# Side-chain replacements in a minibinder against a thermonuclease family protein

The surface covered by the binder comprised a short stretch of strand, one face of a helix and a neighboring loop on a thermonuclease family protein from Alphaproteobacteria. The binder was a helical miniprotein of 65 residues. All structures and outcomes were computed, and none was tested experimentally.

Target sequence: MTRHLPFLALAACTPAPPAMAQAEPLADCRITDGDTIRCGDERIRLLGIDAPELPGHCRQGRDCVEGDPYASTETLRRAMQGRLTIARAGTDRYGRTLAVVYADGVNLSCAQIEAGQAEYVERWDNGGMVARDCPGVR

Starting binder sequence: MNKERRKRIEELAEEMKKIYKRKMIDPGPFMMKIFAAVKNGIPLSPEEEKEFLKELERAAKVFGQ

This is the structural model for those sequences.
């Protein structure tokens, strides 16, 4: 004889929204390289990652990420398909917005890391906003 | 001979510009310089031509279907 197990509906409400739910719409974007886009007049640096630069633009005295900048930009372009939203985390000294950008809820910094087209840089991940979305970067 | 080479460089630069537009790539300073020079009928230096053709080959490796 099997006992009936009553269905218990547990209503757990934790209304703290994820960063993605607070992200603002973003439009009119073009790709500068695998970690940088320009949307209208706003230059946006994707938080927590470093991608291969266009040839001849690796600054002297800096370790630049190895790789193919065209492959990195193509991966970003494909990942950017869909509705773009942005969660701004600050600005740098060059006037670029530091931000996480989402395409249909996918963190683009994570997409670039997971595709092998950008390197995770922990000291650039303000508050762990990238690592929370793709914890394997640790 | 120089006229034909210059015409070929201009055609390749127009193709590269179309690729950048189609792929939503915002050109960097070097490629902006190349596109401006070709648009204004200014010949590329031998160094600029060599670097441009290298860049075209790199892009074609990724996009060249």
């Amino acid at each position: 004889m099997t006992r009936h197990l009553p269905f218990l509906a547990l209503a757990a409400c934790t209304p703290a929204p994820p960063a993605m739910a607070q992200a603002e719409p973003l439009a009119d974007c073009r790709i500068t390289d695998g970690d940088t886009i320009r949307c209208g007049d706003e230059r946006i640096r994707l938080l927590g990652i470093d991608a291969p630069e266009l040839p001849g633009h690796c600054r002297q005295g800096r370790d630049c990420v190895e790789g193919d900048p065209y492959a990195s930009t193509e991966t970003l372009r494909r990942a950017m398909q869909g509705r773009l939203t942005i969660a701004r985390a600050g600005t740098d000294r060059y006037g670029r917005t530091l931000a996480v950008v989402y395409a249909d809820g996918v963190n683009l910094s994570c997409a670039q890391i997971e595709a092998g087209q950008a390197e995770y840089v922990e000291r650039w991940d303000n508050g762990g906003m990238v690592a929370r979305d793709c914890p394997g970067v640790r | 001979m120089n006229k034909e080479r210059r015409k070929r460089i201009e055609e390749l630069a127009e193709e590269m510009k179309k690729i950048y537009k189609r792929k939503m790539i915002d050109p960097g300073p070097f490629m902006m310089k190349i596109f401006a020079a070709v648009k204004n009928g200014i010949p590329l230096s031998p160094e600029e031509e060599k670097e441009f053709l290298k860049e075209l080959e790199r892009a074609a490796k990724v996009f060249g279907q």

At each step, a script made several replacements in the running best, initially the starting design. Replacements always refer to the binder.

## The target helix and adjoining strand

Step 1 combined K23E, R58A, A59R and F63Y. Binder Lys23 had formed a salt bridge with target Glu74, while the other three residues lay against target Tyr70. The set was predicted to be strongly deleterious, and no reliable binding pose emerged. Glutamate at position 23 may have repelled its former partner, although that change was not tested alone.

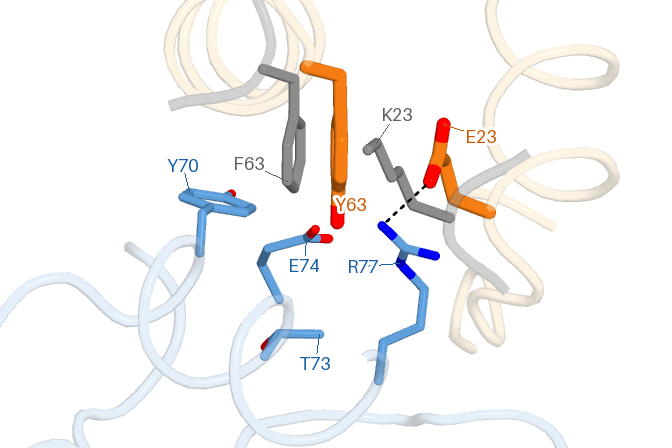
K23E and F63Y near target Tyr70, Thr73, Glu74 and Arg77, with old side chains gray, new ones orange and target residues blue. Here and below, any dashes link polar atoms that lie close in one sampled model; the text counts only contacts that most of the models share.

Step 2 introduced K23R, G28K and E55D. Lys23 had paired with target Glu74 beside Arg77, Gly28 had grazed target Leu54, and Glu55 had hydrogen-bonded to target Tyr70. The variant was predicted to bind much more weakly and could not be placed with confidence. Two replacements preserved charge, so side-chain reach, or the added lysine, may have mattered.

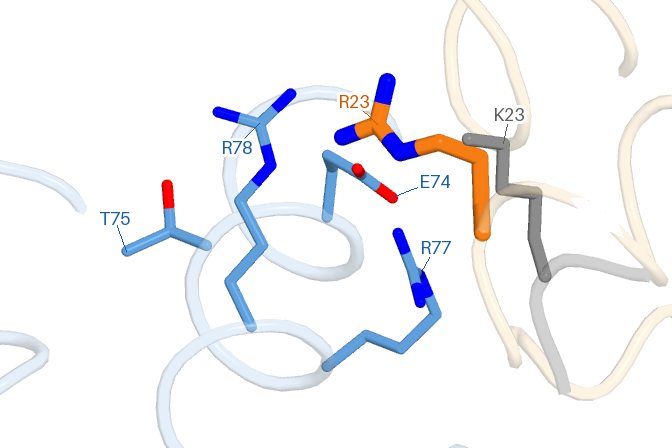
K23R, overlaid on the earlier pose, near target Glu74 and Arg77.

Step 3 made M24V, G28I, R58M and A59I. Met24 had shared a backbone hydrogen bond with target Ile31, Gly28 lay near target Leu54, and Arg58 and Ala59 contacted target Tyr70. The combination was computed to be highly unfavorable. Its pose was uncertain, but three new β-branched side chains could have crowded the interface or strained the backbone.

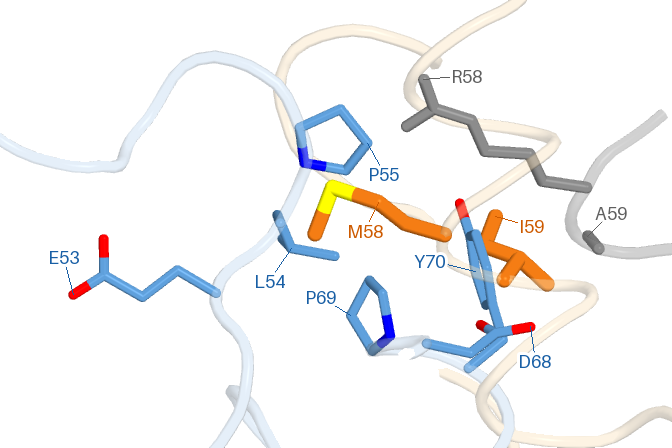
R58M and A59I, overlaid on the earlier pose, near target Pro55, Asp68 and Tyr70.

Step 4 paired M24G, at the backbone link to target Ile31, with A59Q, against target Tyr70. Much weaker binding was predicted, with no dependable pose. Glycine may have loosened the binder loop, or glutamine may have been too large for the alanine site.

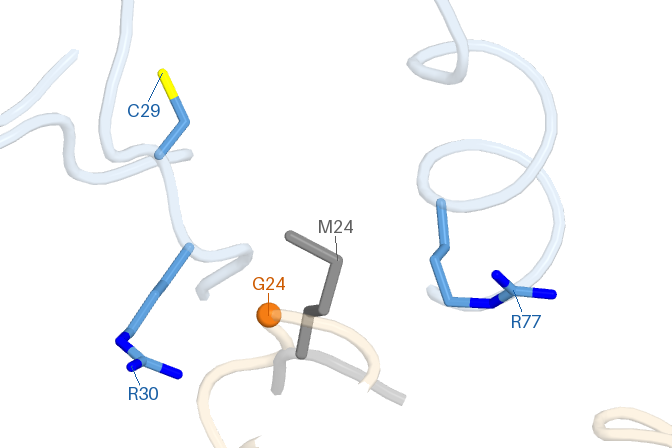
M24G near target Cys29, Arg30 and Arg77.

Step 5 comprised E4K, K23Y, M24G and R58E. Glu4 had no persistent contact, whereas the others had engaged target Glu74, Ile31 and Tyr70, respectively. The set was predicted to be strongly deleterious and left the complex poorly defined. Loss of the salt bridge and a more flexible loop were both plausible causes.

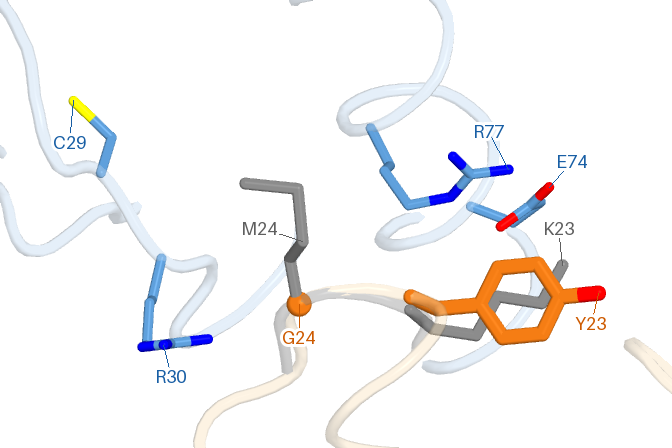
K23Y and M24G, overlaid on the earlier pose, near target Arg30, Glu74 and Arg77.

In step 6, Y20F, E55Q, A59V and F63W altered four residues touching target Tyr70, of which Tyr20 and Glu55 also hydrogen-bonded to it. The result was computed to be unfavorable, though less so than the preceding ones. New contacts could not be assigned; the missing hydroxyl or added bulk may have disturbed the fit around the ring.

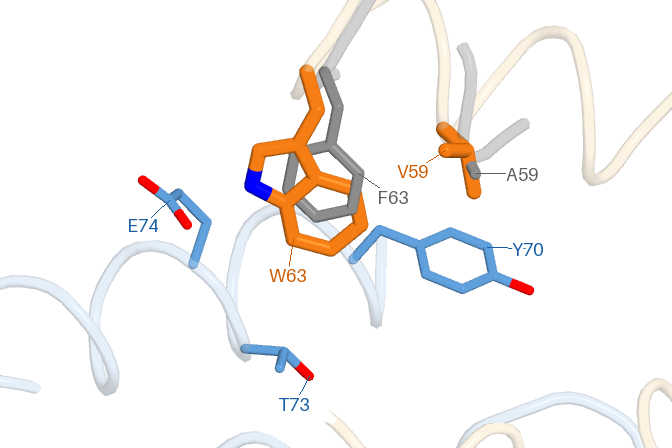
F63W and A59V near target Tyr70, Thr73 and Glu74.

## The target loop and helix face

Step 7 introduced E15R, G28S, K54E and R58K. Glu15 and Lys54 had no lasting target contacts, Gly28 had only brushed target Leu54, and Arg58 had rested on target Tyr70. This variant was predicted to bind much more tightly and became the running best. Ser28 now packed against Leu54, and Lys58 kept the Tyr70 contact. Serine may have filled a small gap, but the four contributions could not be separated.

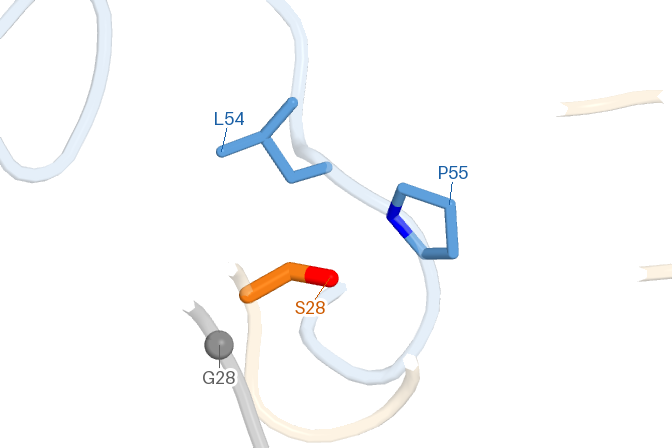
G28S near target Leu54 and Pro55.

Step 8 combined E51L and K58E, where Glu51 had lightly touched target Pro55 and Lys58 had contacted target Tyr70. The pair was computed to be highly unfavorable, and no clear pose remained. A negative charge at position 58 may have been poorly suited to the vicinity of target Asp68.

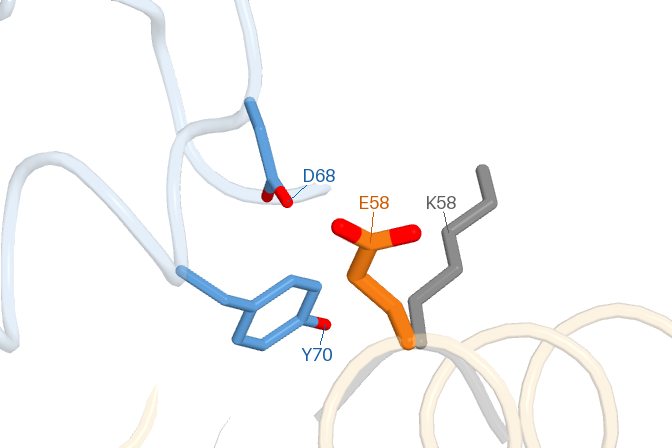
K58E, overlaid on the earlier pose, near target Asp68 and Tyr70.

In step 9, K23W and E55F replaced the salt-bridge partner of target Glu74 and a hydrogen-bond partner of target Tyr70. Binding was predicted to be much weaker, with the binder's placement unresolved. Neither aromatic side chain could reproduce the original polar interaction, which probably contributed.

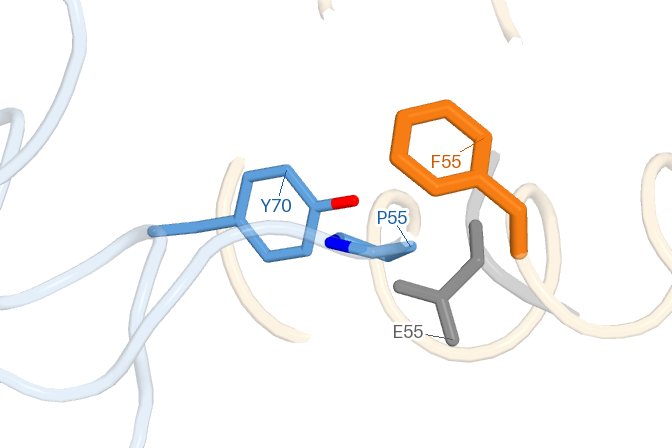
E55F near target Pro55 and Tyr70.

Step 10 made M24F, D26L, E55R and V62M. Met24 and Asp26 had bonded to the backbone of target Ile31, and Asp26 also formed salt bridges with target Arg30 and Arg38. Glu55 and Val62 had contacted target Tyr70. The replacements were predicted to be strongly deleterious and yielded no trustworthy pose. Leaving the two arginines without their acidic partner was one likely cost.

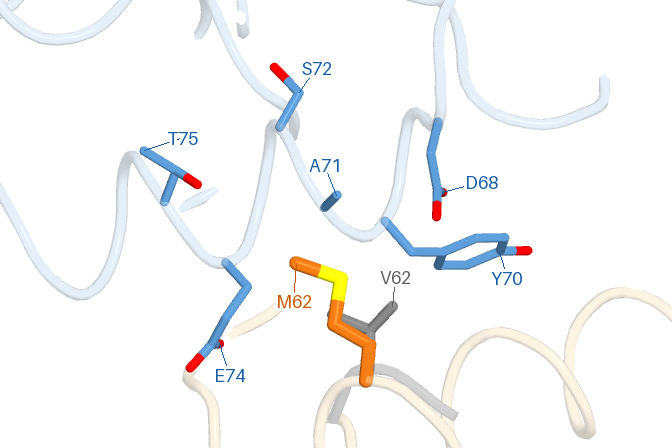
V62M, overlaid on the earlier pose, near target Tyr70, Ala71 and Glu74.

## The binder loop and flanking helices

Step 11 paired M24L with F30Q. Met24 had bonded to the backbone of target Ile31, and binder Phe30 had lain against target Pro55. The pair was predicted to be beneficial and was carried forward. Leu24 kept the backbone bond and also contacted target Arg30, while Gln30 merely grazed target Leu54. The added packing may have helped, but could not be credited to leucine itself.

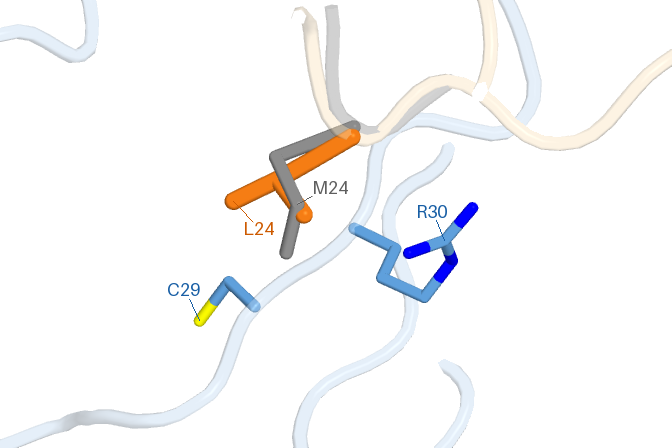
M24L near target Cys29 and Arg30.

Step 12 introduced S28M, at the contact with target Leu54, and V62E, at the contact with target Tyr70 and Glu74. The outcome was computed to be highly unfavorable, without a well-defined complex. The new glutamate may have been repelled by Glu74, and methionine may have overfilled the serine site.

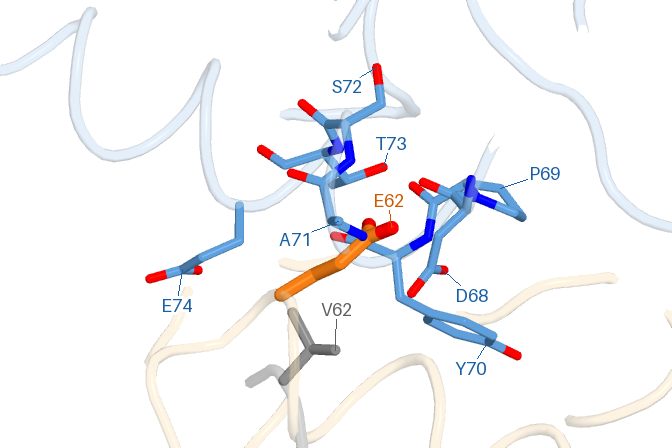
V62E, overlaid on the earlier pose, near target Tyr70, Ala71 and Glu74.

Step 13 comprised I25L, P29L and F63L. Ile25 had engaged target Arg30 through a backbone hydrogen bond and leaned on target Arg77. Pro29 had no stable contact, and Phe63 had covered target Tyr70, Thr73 and Glu74. The variant was predicted to bind much more weakly, and its pose was unreliable. All three sites stayed nonpolar, suggesting that side-chain shape or proline's rigidity mattered.

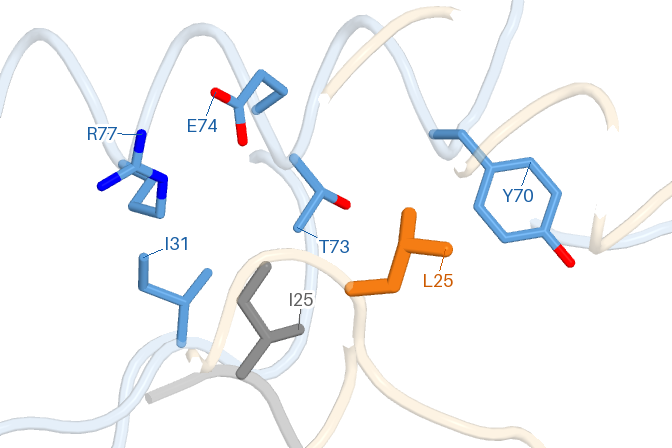
I25L, overlaid on the earlier pose, near target Ile31, Thr73 and Arg77.

Step 14 combined K21E, at a site without steady contact, with L24M, beside target Arg30 and Ile31. The change was predicted to be neutral, and the running best was retained. Met24 kept both of leucine's interactions and Glu21 brushed target Arg30, while binder Pro29 and Gln30 gained contacts with target Gly56 and Pro55, respectively. Either methionine or leucine therefore appeared acceptable at position 24.

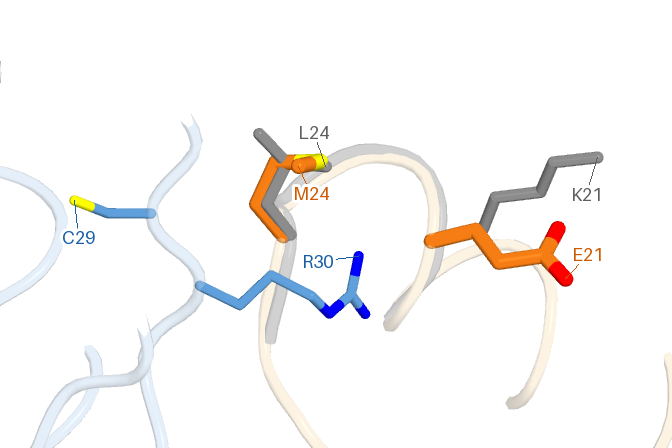
L24M and K21E near target Cys29 and Arg30.

Step 15 made L24I, S28D, G41N and E55H. Leu24 had engaged target Arg30 and Ile31, Ser28 target Leu54, and Glu55 target Tyr70; Gly41 had no regular partner. The set was predicted to be strongly deleterious, leaving no interpretable contacts. Possible causes included β-branching in the loop, a charge beside the target leucine and altered hydrogen bonding to the tyrosine.

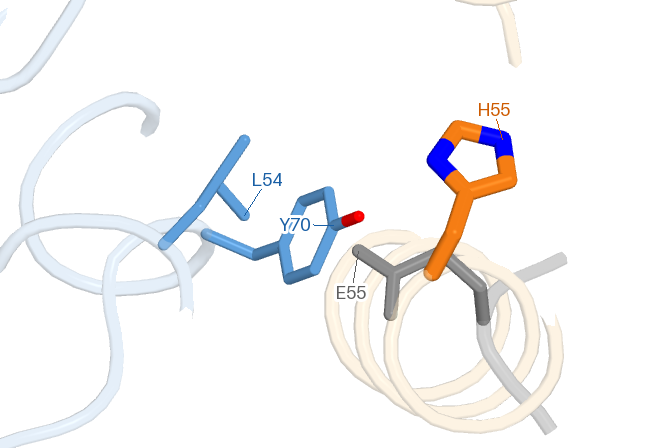
E55H, overlaid on the earlier pose, near target Leu54 and Tyr70.

Step 16 introduced Q30F, A36E and F52Y. Gln30 had made a glancing contact with target Leu54, while Ala36 and Phe52 had no consistent target partner. The combination was computed to be favorable and became the running best. None of the new residues steadily touched the target, so the contacts did not explain the gain.

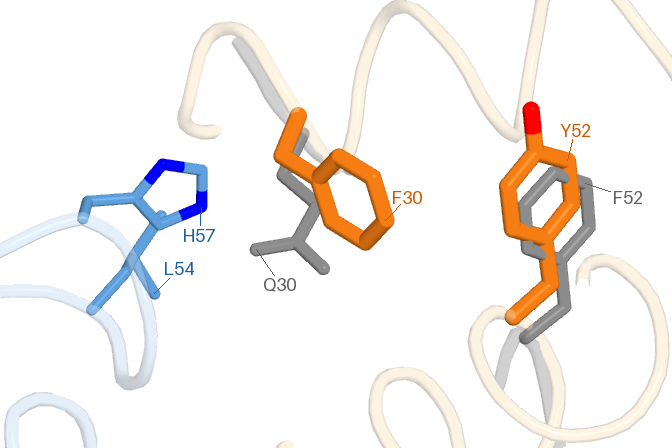
Q30F and F52Y with target Leu54 and His57.

## The interface as a whole

The design from step 16 was the best overall and was predicted to bind much more tightly than the starting design, with a confidently modelled interface. It carried E15R, M24L, G28S, A36E, F52Y, K54E and R58K, position 30 having returned to phenylalanine.

Final binder sequence: MNKERRKRIEELAERMKKIYKRKLIDPSPFMMKIFEAVKNGIPLSPEEEKEYLEELEKAAKVFGQ

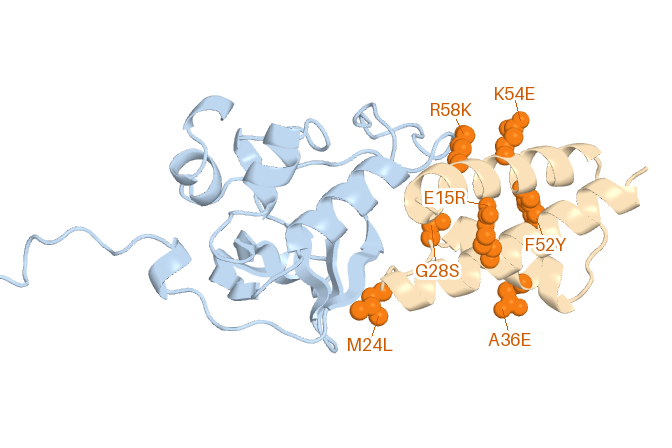
The final complex, with the target pale blue, the binder pale orange and side chains differing from the start as orange spheres.

Along the target strand, the predictions favored backbone hydrogen bonds from binder positions 24 and 26 to target Ile31, with leucine or methionine at 24 and aspartate at 26 facing target Arg30 and Arg38. Beside target Leu54, they favored a small residue at 28, serine in the best design. Around target Tyr70, they favored glutamate at 55, lysine or arginine at 58, compact alanine and valine at 59 and 62, and phenylalanine at 63. Binder Lys23 paired with target Glu74, and Ile25 covered target Thr73 and Arg77.

Because replacements always came in groups, these preferences remained inferences. The predictions disfavored sets that put acidic residues at 23, 58 or 62, glycine or β-branched residues at 24, or bulky ones at 28 or 59, as well as every set that replaced Lys23, Asp26, Glu55 or Phe63.